# Designing a minibinder for tetracycline repressor protein class E

The target is tetracycline repressor protein class E from Amycolatopsis.

Target sequence: MLKTALAILRQYGLADLSMRRVATELEVRPSALYWHFTNKQALLTAMADTVLSGVAPRSPRMRWDRQLERLAVDLRAALLAVTDGAELVSISQASGLSSAAVGDHLVAAARRGGLSARDAAAVRTAVWQLVIGLTIEQQTRAQMAGIGALPPSDREFDREFADGLALILDGARHRLPGEGQ

Starting minibinder: SEEEELDAKVQDLGQRIFFLRKANGVSIYEAYKYVKKLAAEYRSVDDLEKKKEIAKEIEEIVEKLEKEQ

Here is the predicted structure of the unmutated complex.
Amino acid sequence: MLKTALAILRQYGLADLSMRRVATELEVRPSALYWHFTNKQALLTAMADTVLSGVAPRSPRMRWDRQLERLAVDLRAALLAVTDGAELVSISQASGLSSAAVGDHLVAAARRGGLSARDAAAVRTAVWQLVIGLTIEQQTRAQMAGIGALPPSDREFDREFADGLALILDGARHRLPGEGQ
Amino acid sequence: SEEEELDAKVQDLGQRIFFLRKANGVSIYEAYKYVKKLAAEYRSVDDLEKKKEIAKEIEEIVEKLEKEQ
């Protein structure tokens, strides 16, 4: 069921994802889907959780700022791996268990580095919004280019992401006593 | 130039159907997919007369969908 919904997303995008379309692809009645998911939003949330399932801290020995960087890179890669992945996660993030877990990993890494709770929350927000916002823009522009709505872009999204992340990490390091003084 | 005007027209048509798709989703998917194929052909051919034919076909599809709103 989730596998079929993710296949629809990968091939057709979020606009074609509906309970009826998933039921048709599974050759079942829509009532069979509602046994598993109360509504479309519940299905979307489960899909977003699947997309994000591999985004977790790698090693407890990794430096806190390297851990933030790795989490951001892995989050971005997970969103780019599926059509409309960033939009899917964005519309599901309020109810998503994996979205909350990734946020907690970002906070935990920043706290382990010695940032205050307030500054750690700010770093989590800055990293999350950079990745979501830039990836939505990247995916939207690629789709528009594919339909002829925009000329091919010379934008360097990989570089824009790396530069934005570096500025956030520099700011986070600067908040540490004796490091940023 | 005539090719520059045609490029601008195809780009405008692409924008129009992109946002129609956002608003309408599943109901226009097959037309959207076909326009995507036509847009790729448009970019791949060098013949101005072939480009005109493709642009006209895109225009007809987009205008039909807009009238069905």

All the structures and binding outcomes here were computed, and none was measured.

Round 1. The binder mutations I17A, F18Y, V35I and R43Q left predicted binding about the same, so the starting design remained the running best. On the binder's first helix, F18 had rested against target T140, Q143, M144 and I147, whereas the more polar Y18 kept only M144. A17 and I35 both still met target I147, and Q43 lost the arginine's hydrogen bond to the target A145 backbone. The contacts don't explain why these losses cost so little.

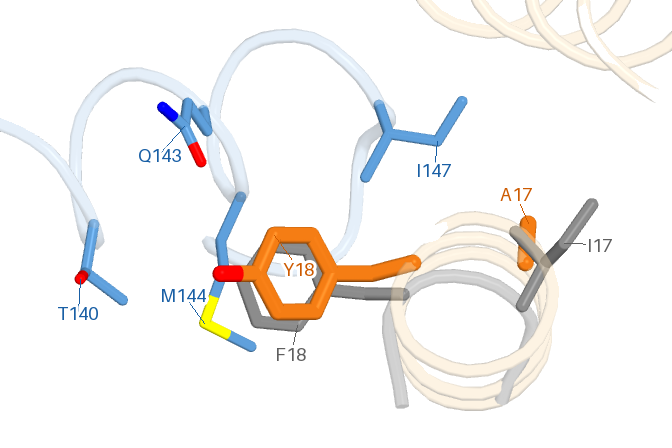
F18Y and I17A beside target T140, Q143, M144 and I147, with old side chains in gray, new ones in orange and target residues in blue. In every panel, a dashed line is a polar contact in that particular model; the text follows the consensus of the predictions, so the two can differ.

Round 2. With F18L, Y29V and R43Y, computed binding went down sharply. The model could not place this binder reliably, so its new contacts are unknown. Two rings had become smaller aliphatic groups: F18, and Y29, which had lain against target Y12 and D16 from the second helix. Lost surface at either site is a plausible cause.

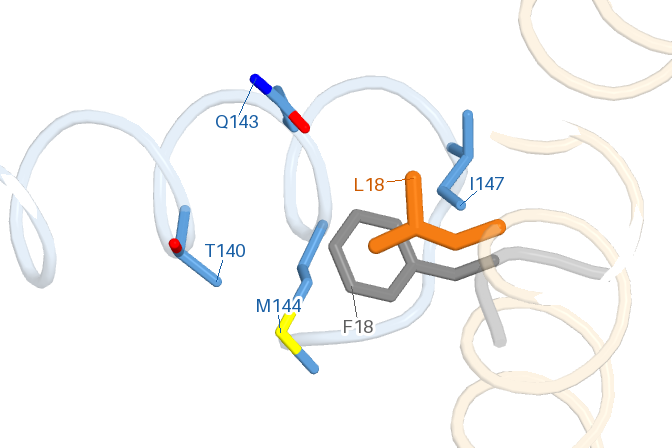
F18L with target T140, Q143, M144 and I147.

Round 3. V10A, F18M and R43F made a far poorer predicted binder, again without a dependable pose. Binder V10 had only grazed target G148, which makes it the least likely culprit. Flexible methionine may be a poor substitute for the flat ring of F18, though the arginine at 43 was removed too.

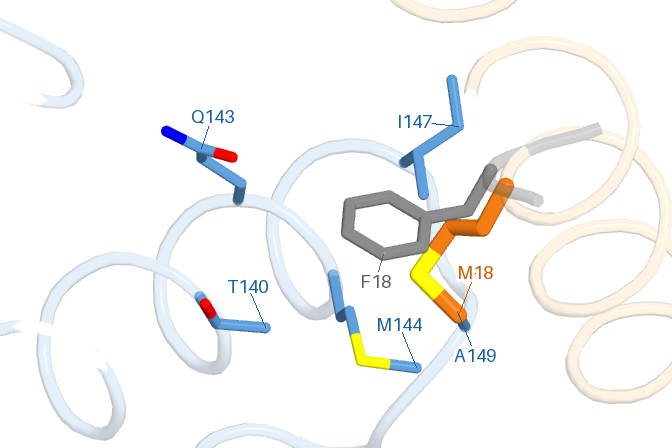
F18M, laid onto the earlier design's pose, with target T140, Q143, M144, I147 and A149.

Round 4. G14S, Q15R and K33N were predicted to diminish binding. Where glycine had hardly reached the target's I147, G148 and A149, serine settled against them and hydrogen-bonded to the I147 backbone. However, R15 lost the glutamine's hydrogen bond to the target A149 backbone, and binder I17, V35 and A39 all came away from I147. Those losses probably outweighed the gain. Position 33 made no lasting contact either way.

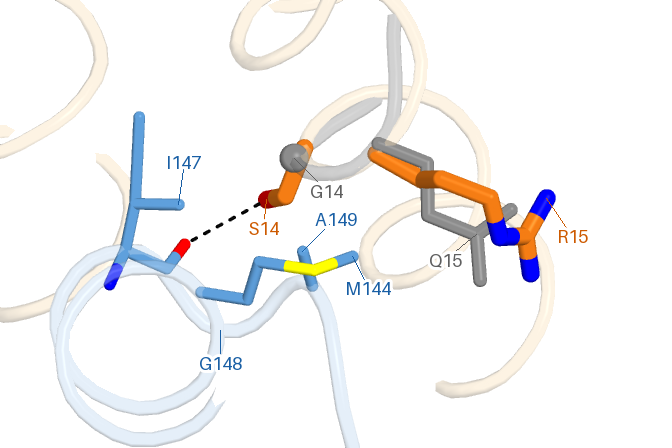
G14S and Q15R near target M144, I147, G148 and A149.

Round 5. The combination of V10T, R21E and R43S was computed to be strongly unfavorable, and no trustworthy complex emerged. Binder R21 had formed a salt bridge with target D16, hydrogen-bonded to the Y12 backbone and leaned on A15. Glutamate would put a negative charge beside D16, so repulsion is a reasonable suspect.

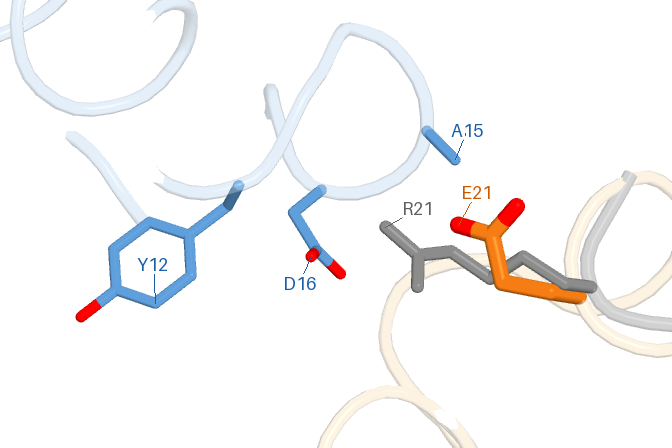
R21E, laid onto the earlier design's pose, with target Y12, A15 and D16.

Round 6. V26S and A39S were predicted to boost binding, and this design became the running best. Both sit on the second helix. S26 kept valine's contact with target D16 and added a hydrogen bond through its own backbone. S39 stayed against target I147 and gained a hydrogen bond to that residue's backbone. Small polar residues seem to suit these spots, although their separate contributions are unknown.

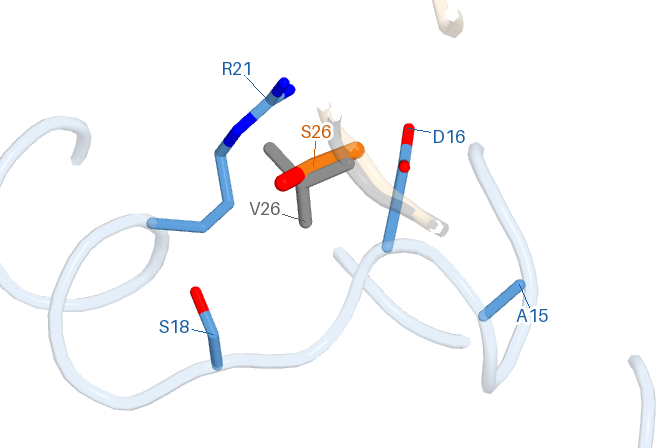
V26S among target A15, D16, S18 and R21.

Round 7. Q11Y and Y29D were expected to hurt binding badly. Y11 extended the glutamine's contact with target A149 to L150 and P151. D29, though, gave up the tyrosine's packing and sat close to the like-charged target D16, while forming a salt bridge with the target's R21. Binder K36 gained contact with target G146, but F19, S26 and S39 lost packing. Repulsion from D16 may have unsettled the interface.

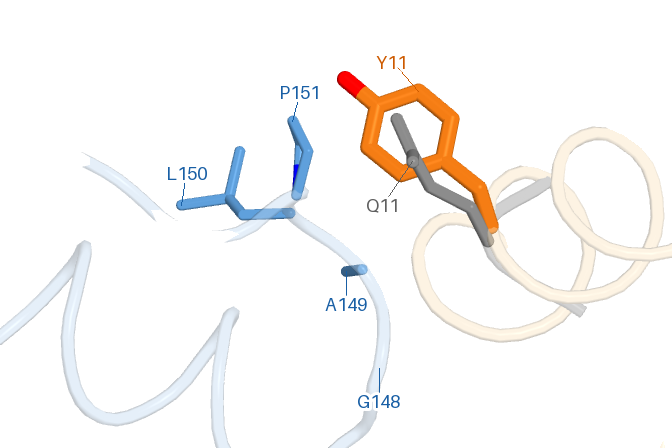
Q11Y alongside target G148, A149, L150 and P151.

Round 8. Computed binding fell steeply with V10H, F18P and Y32F, and the binder's position became uncertain. Proline removed the ring that had covered target Q143, M144 and I147, and it also tends to disrupt a helix. That seems a likelier cause than taking the hydroxyl off binder Y32, which had lain against I147.

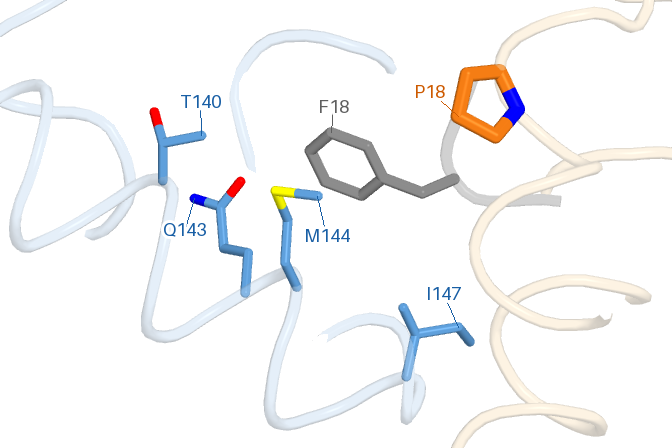
F18P, laid onto the earlier design's pose, with target T140, Q143, M144 and I147.

Round 9. Q11N, I17V, R21E and Y32F gave a much poorer predicted binder, with no reliable model of the complex. The first two shortened side chains that had touched target A149 and I147, respectively. R21E again swapped a salt-bridge partner of target D16 for an acid, which fits the repulsion suspected in round 5 without isolating it.

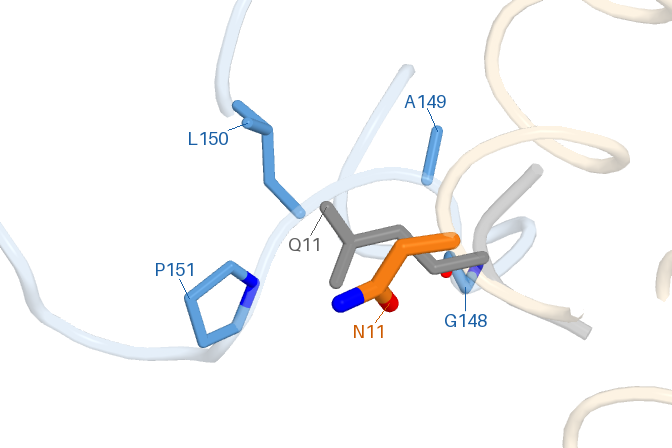
Q11N near target G148, A149, L150 and P151.

Round 10. With Q11M, G14A, Y29R and E30D, computed binding went up, giving a new running best. Methionine's long, nonpolar chain reached past target A149 to L150 and P151, and alanine's methyl group nestled against I147, G148 and A149. R29 traded the tyrosine's contact with target Y12 for a salt bridge with D16, despite lying near the target's R21. D30 stayed out of the interface. These gains apparently outweighed the packing lost by binder I17 and F18 on I147, and by S26 on D16.

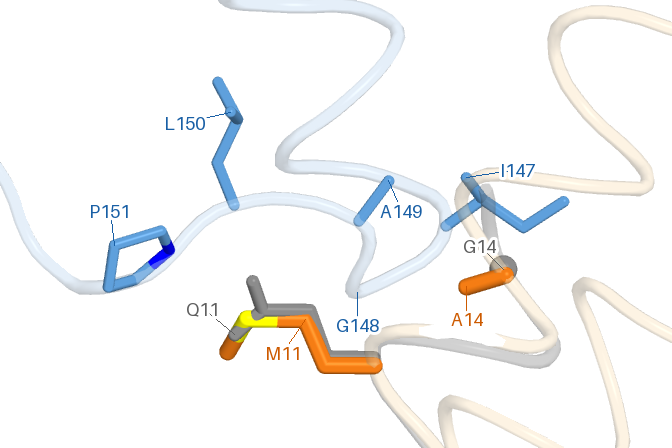
Q11M and G14A with target I147, G148, A149, L150 and P151.

Round 11. R21Y, V45T and D46K made no real difference to predicted binding and were not kept. In the running best, binder R21 only brushed target Y12, A15 and D16, so there was probably little to lose. Tyrosine lay against A15 and hydrogen-bonded to the Y12 backbone. Positions 45 and 46, in a binder loop, had no regular contact with the target.

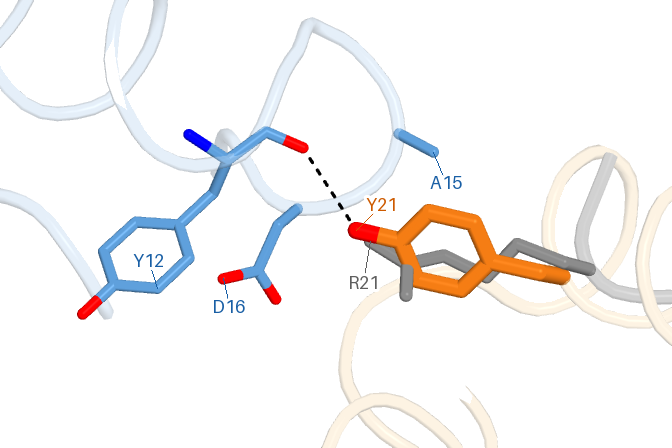
R21Y beside target Y12, A15 and D16.

Round 12. A14Y and R29D were predicted to diminish binding severely, and the model found no convincing placement. Alanine had fitted closely against target I147, G148 and A149, where a tyrosine ring may have no room. Aspartate also reversed the charge that had paired with target D16. Either could account for the drop.

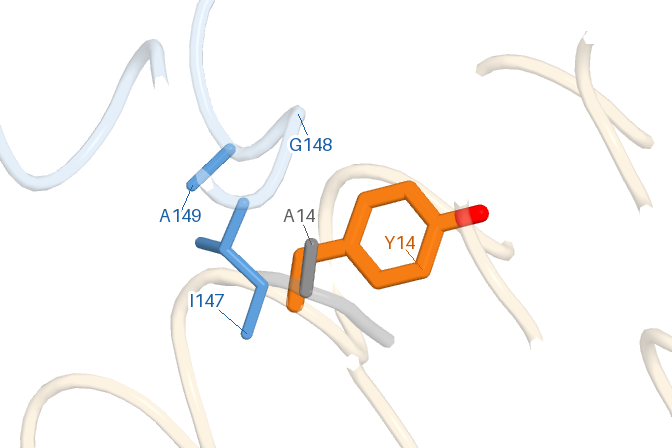
A14Y with target I147, G148 and A149.

Round 13. R21Y, I28V and L65A produced a better predicted binder, which took over as the running best. Y21 made the same contacts with target Y12 and A15 as in round 11, while positions 28 and 65 had no stable target contact. Binder K22 gained a salt bridge with target D84 and V35 returned to I147, though A14 lost G148. Since R21Y had brought no gain with different partners, the other mutations may have subtly adjusted how the helices sit.

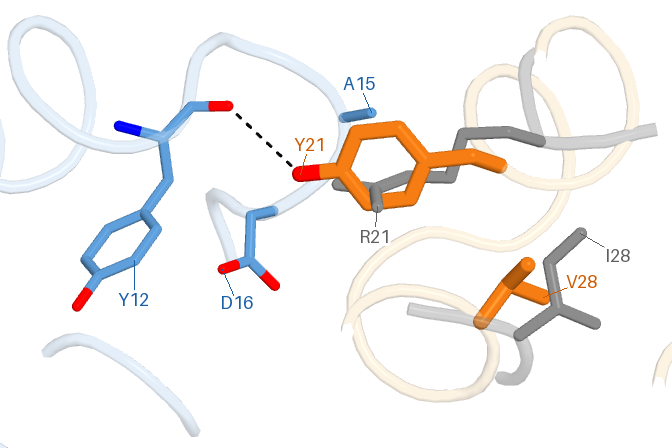
R21Y and I28V, shown with target Y12, A15 and D16.

Round 14. A14L, Q15H and R29E were computed to be highly unfavorable. Leucine touched target I147, G148 and A149, but H15 met M144 instead of holding the A149 backbone. E29 formed a salt bridge with the target's R21 at the price of facing D16 with a like charge. Binder F18 and R43 gained contacts with I147, while Y21 and S26 lost their hydrogen bonds and V35 its packing. As in round 7, pairing with the target's arginine did not seem to make up for an acid near D16.

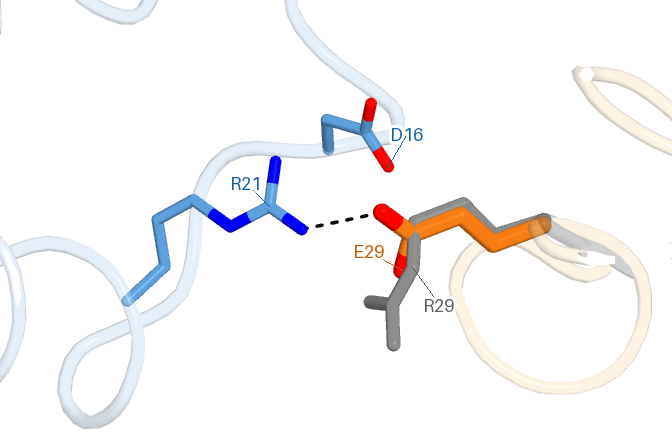
R29E with target D16 and R21, the old binder laid onto the new pose.

Round 15. Predicted binding dropped a long way with I17L and F18I. L17 made fuller contact with target I147, and I18 touched Q143, M144 and I147 but no longer reached T140. Binder F19 left M144, and K22 exchanged its salt bridges with target D84 and E87 for a hydrogen bond to Q143. A14 regained G148. Only tyrosine had replaced F18 without a large predicted loss, which suggests that an aromatic ring matters there, though F18 was never mutated alone.

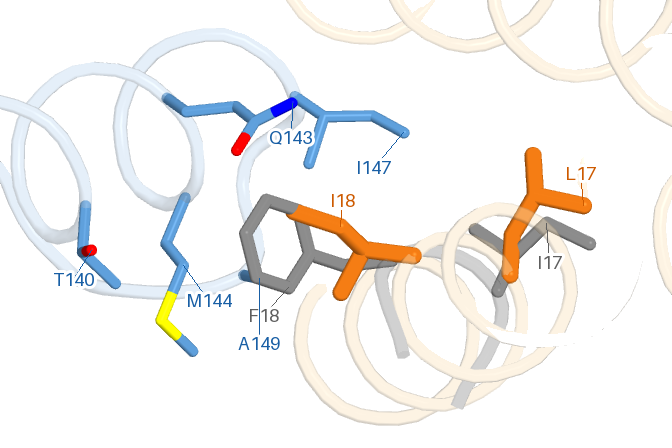
F18I and I17L near target T140, Q143, M144, I147 and A149.

Round 16. S26Y and R29I were expected to hurt binding. Y26 leaned on the target's R21 but lacked the backbone hydrogen bond that S26 had made to D16. I29 still touched target D16, without the arginine's salt bridge or its contact with Y12, which had reappeared in the running best. Nonpolar contact appears to be a weak replacement for polar partners around this aspartate.

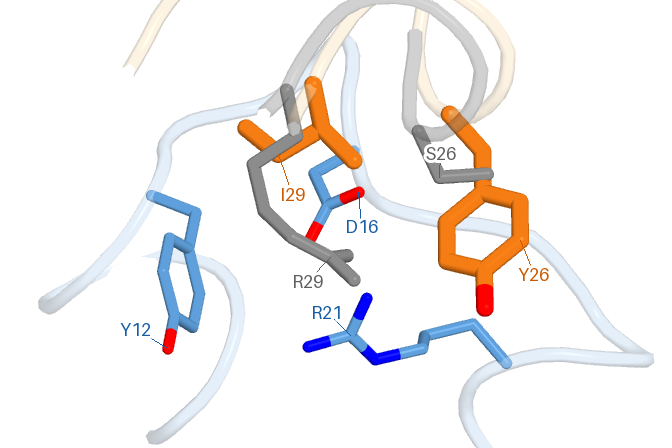
R29I and S26Y with target Y12, D16 and R21.

Round 17. Y21F, S27P and V35I were predicted to boost binding and were carried forward. F21 stayed on target A15 without the hydrogen bond to Y12, suggesting that the hydroxyl was dispensable. The larger I35 kept valine's contact with target I147. P27 made no persistent contact, but proline near the start of a helix may steady it. Binder S26 now hydrogen-bonded to D16 through its side chain instead of its backbone, while A14 regained target G148 and F18 regained I147. No single mutation can be given the credit.

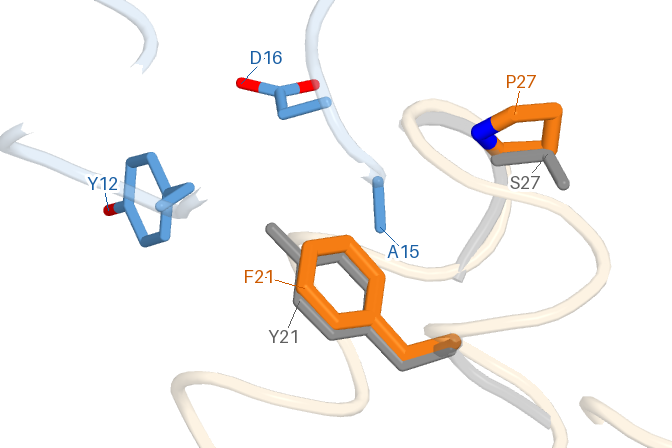
Y21F and S27P, shown with target Y12, A15 and D16.

The round 17 design was the best overall. It was a far better predicted binder than the start, with a confidently modelled interface.

Final minibinder: SEEEELDAKVMDLAQRIFFLFKANGSPVRDAYKYIKKLSAEYRSVDDLEKKKEIAKEIEEIVEKAEKEQ

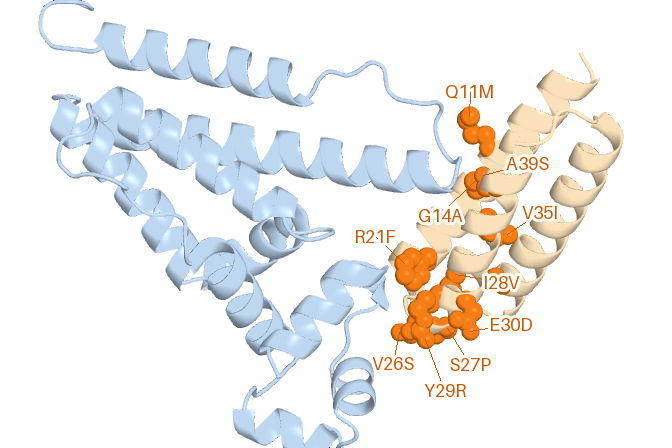
The final complex, with the target in pale blue, the binder in pale orange and side chains that differ from the start as orange spheres.

The predictions favor a binder that wraps the target's stretch from T140 to P151, with I147 at the center. Binder position 18 appears to need an aromatic ring, with phenylalanine covering target T140, Q143, M144 and I147, and F19 adding contact with M144. Binder Y32, I35 and K36 surround I147, while S39 and Q15 hydrogen-bond to the backbones of I147 and A149, respectively. Along the target loop, the favored design has a small alanine at binder position 14 and a long, nonpolar methionine at 11.

Around the target's acidic residues, the predictions favor positive or hydrogen-bonding partners: binder R29 and S26 for D16, and K22 for D84 and E87. Binder position 21 can carry an aromatic ring against target A15.

The mutations to avoid are inferred from combinations, since none was tried alone. The predictions disfavor acids at binder positions 21 and 29, nonaromatic residues at 18, bulky side chains at 14, and replacements for Q15 that give up its hydrogen bond to the target backbone.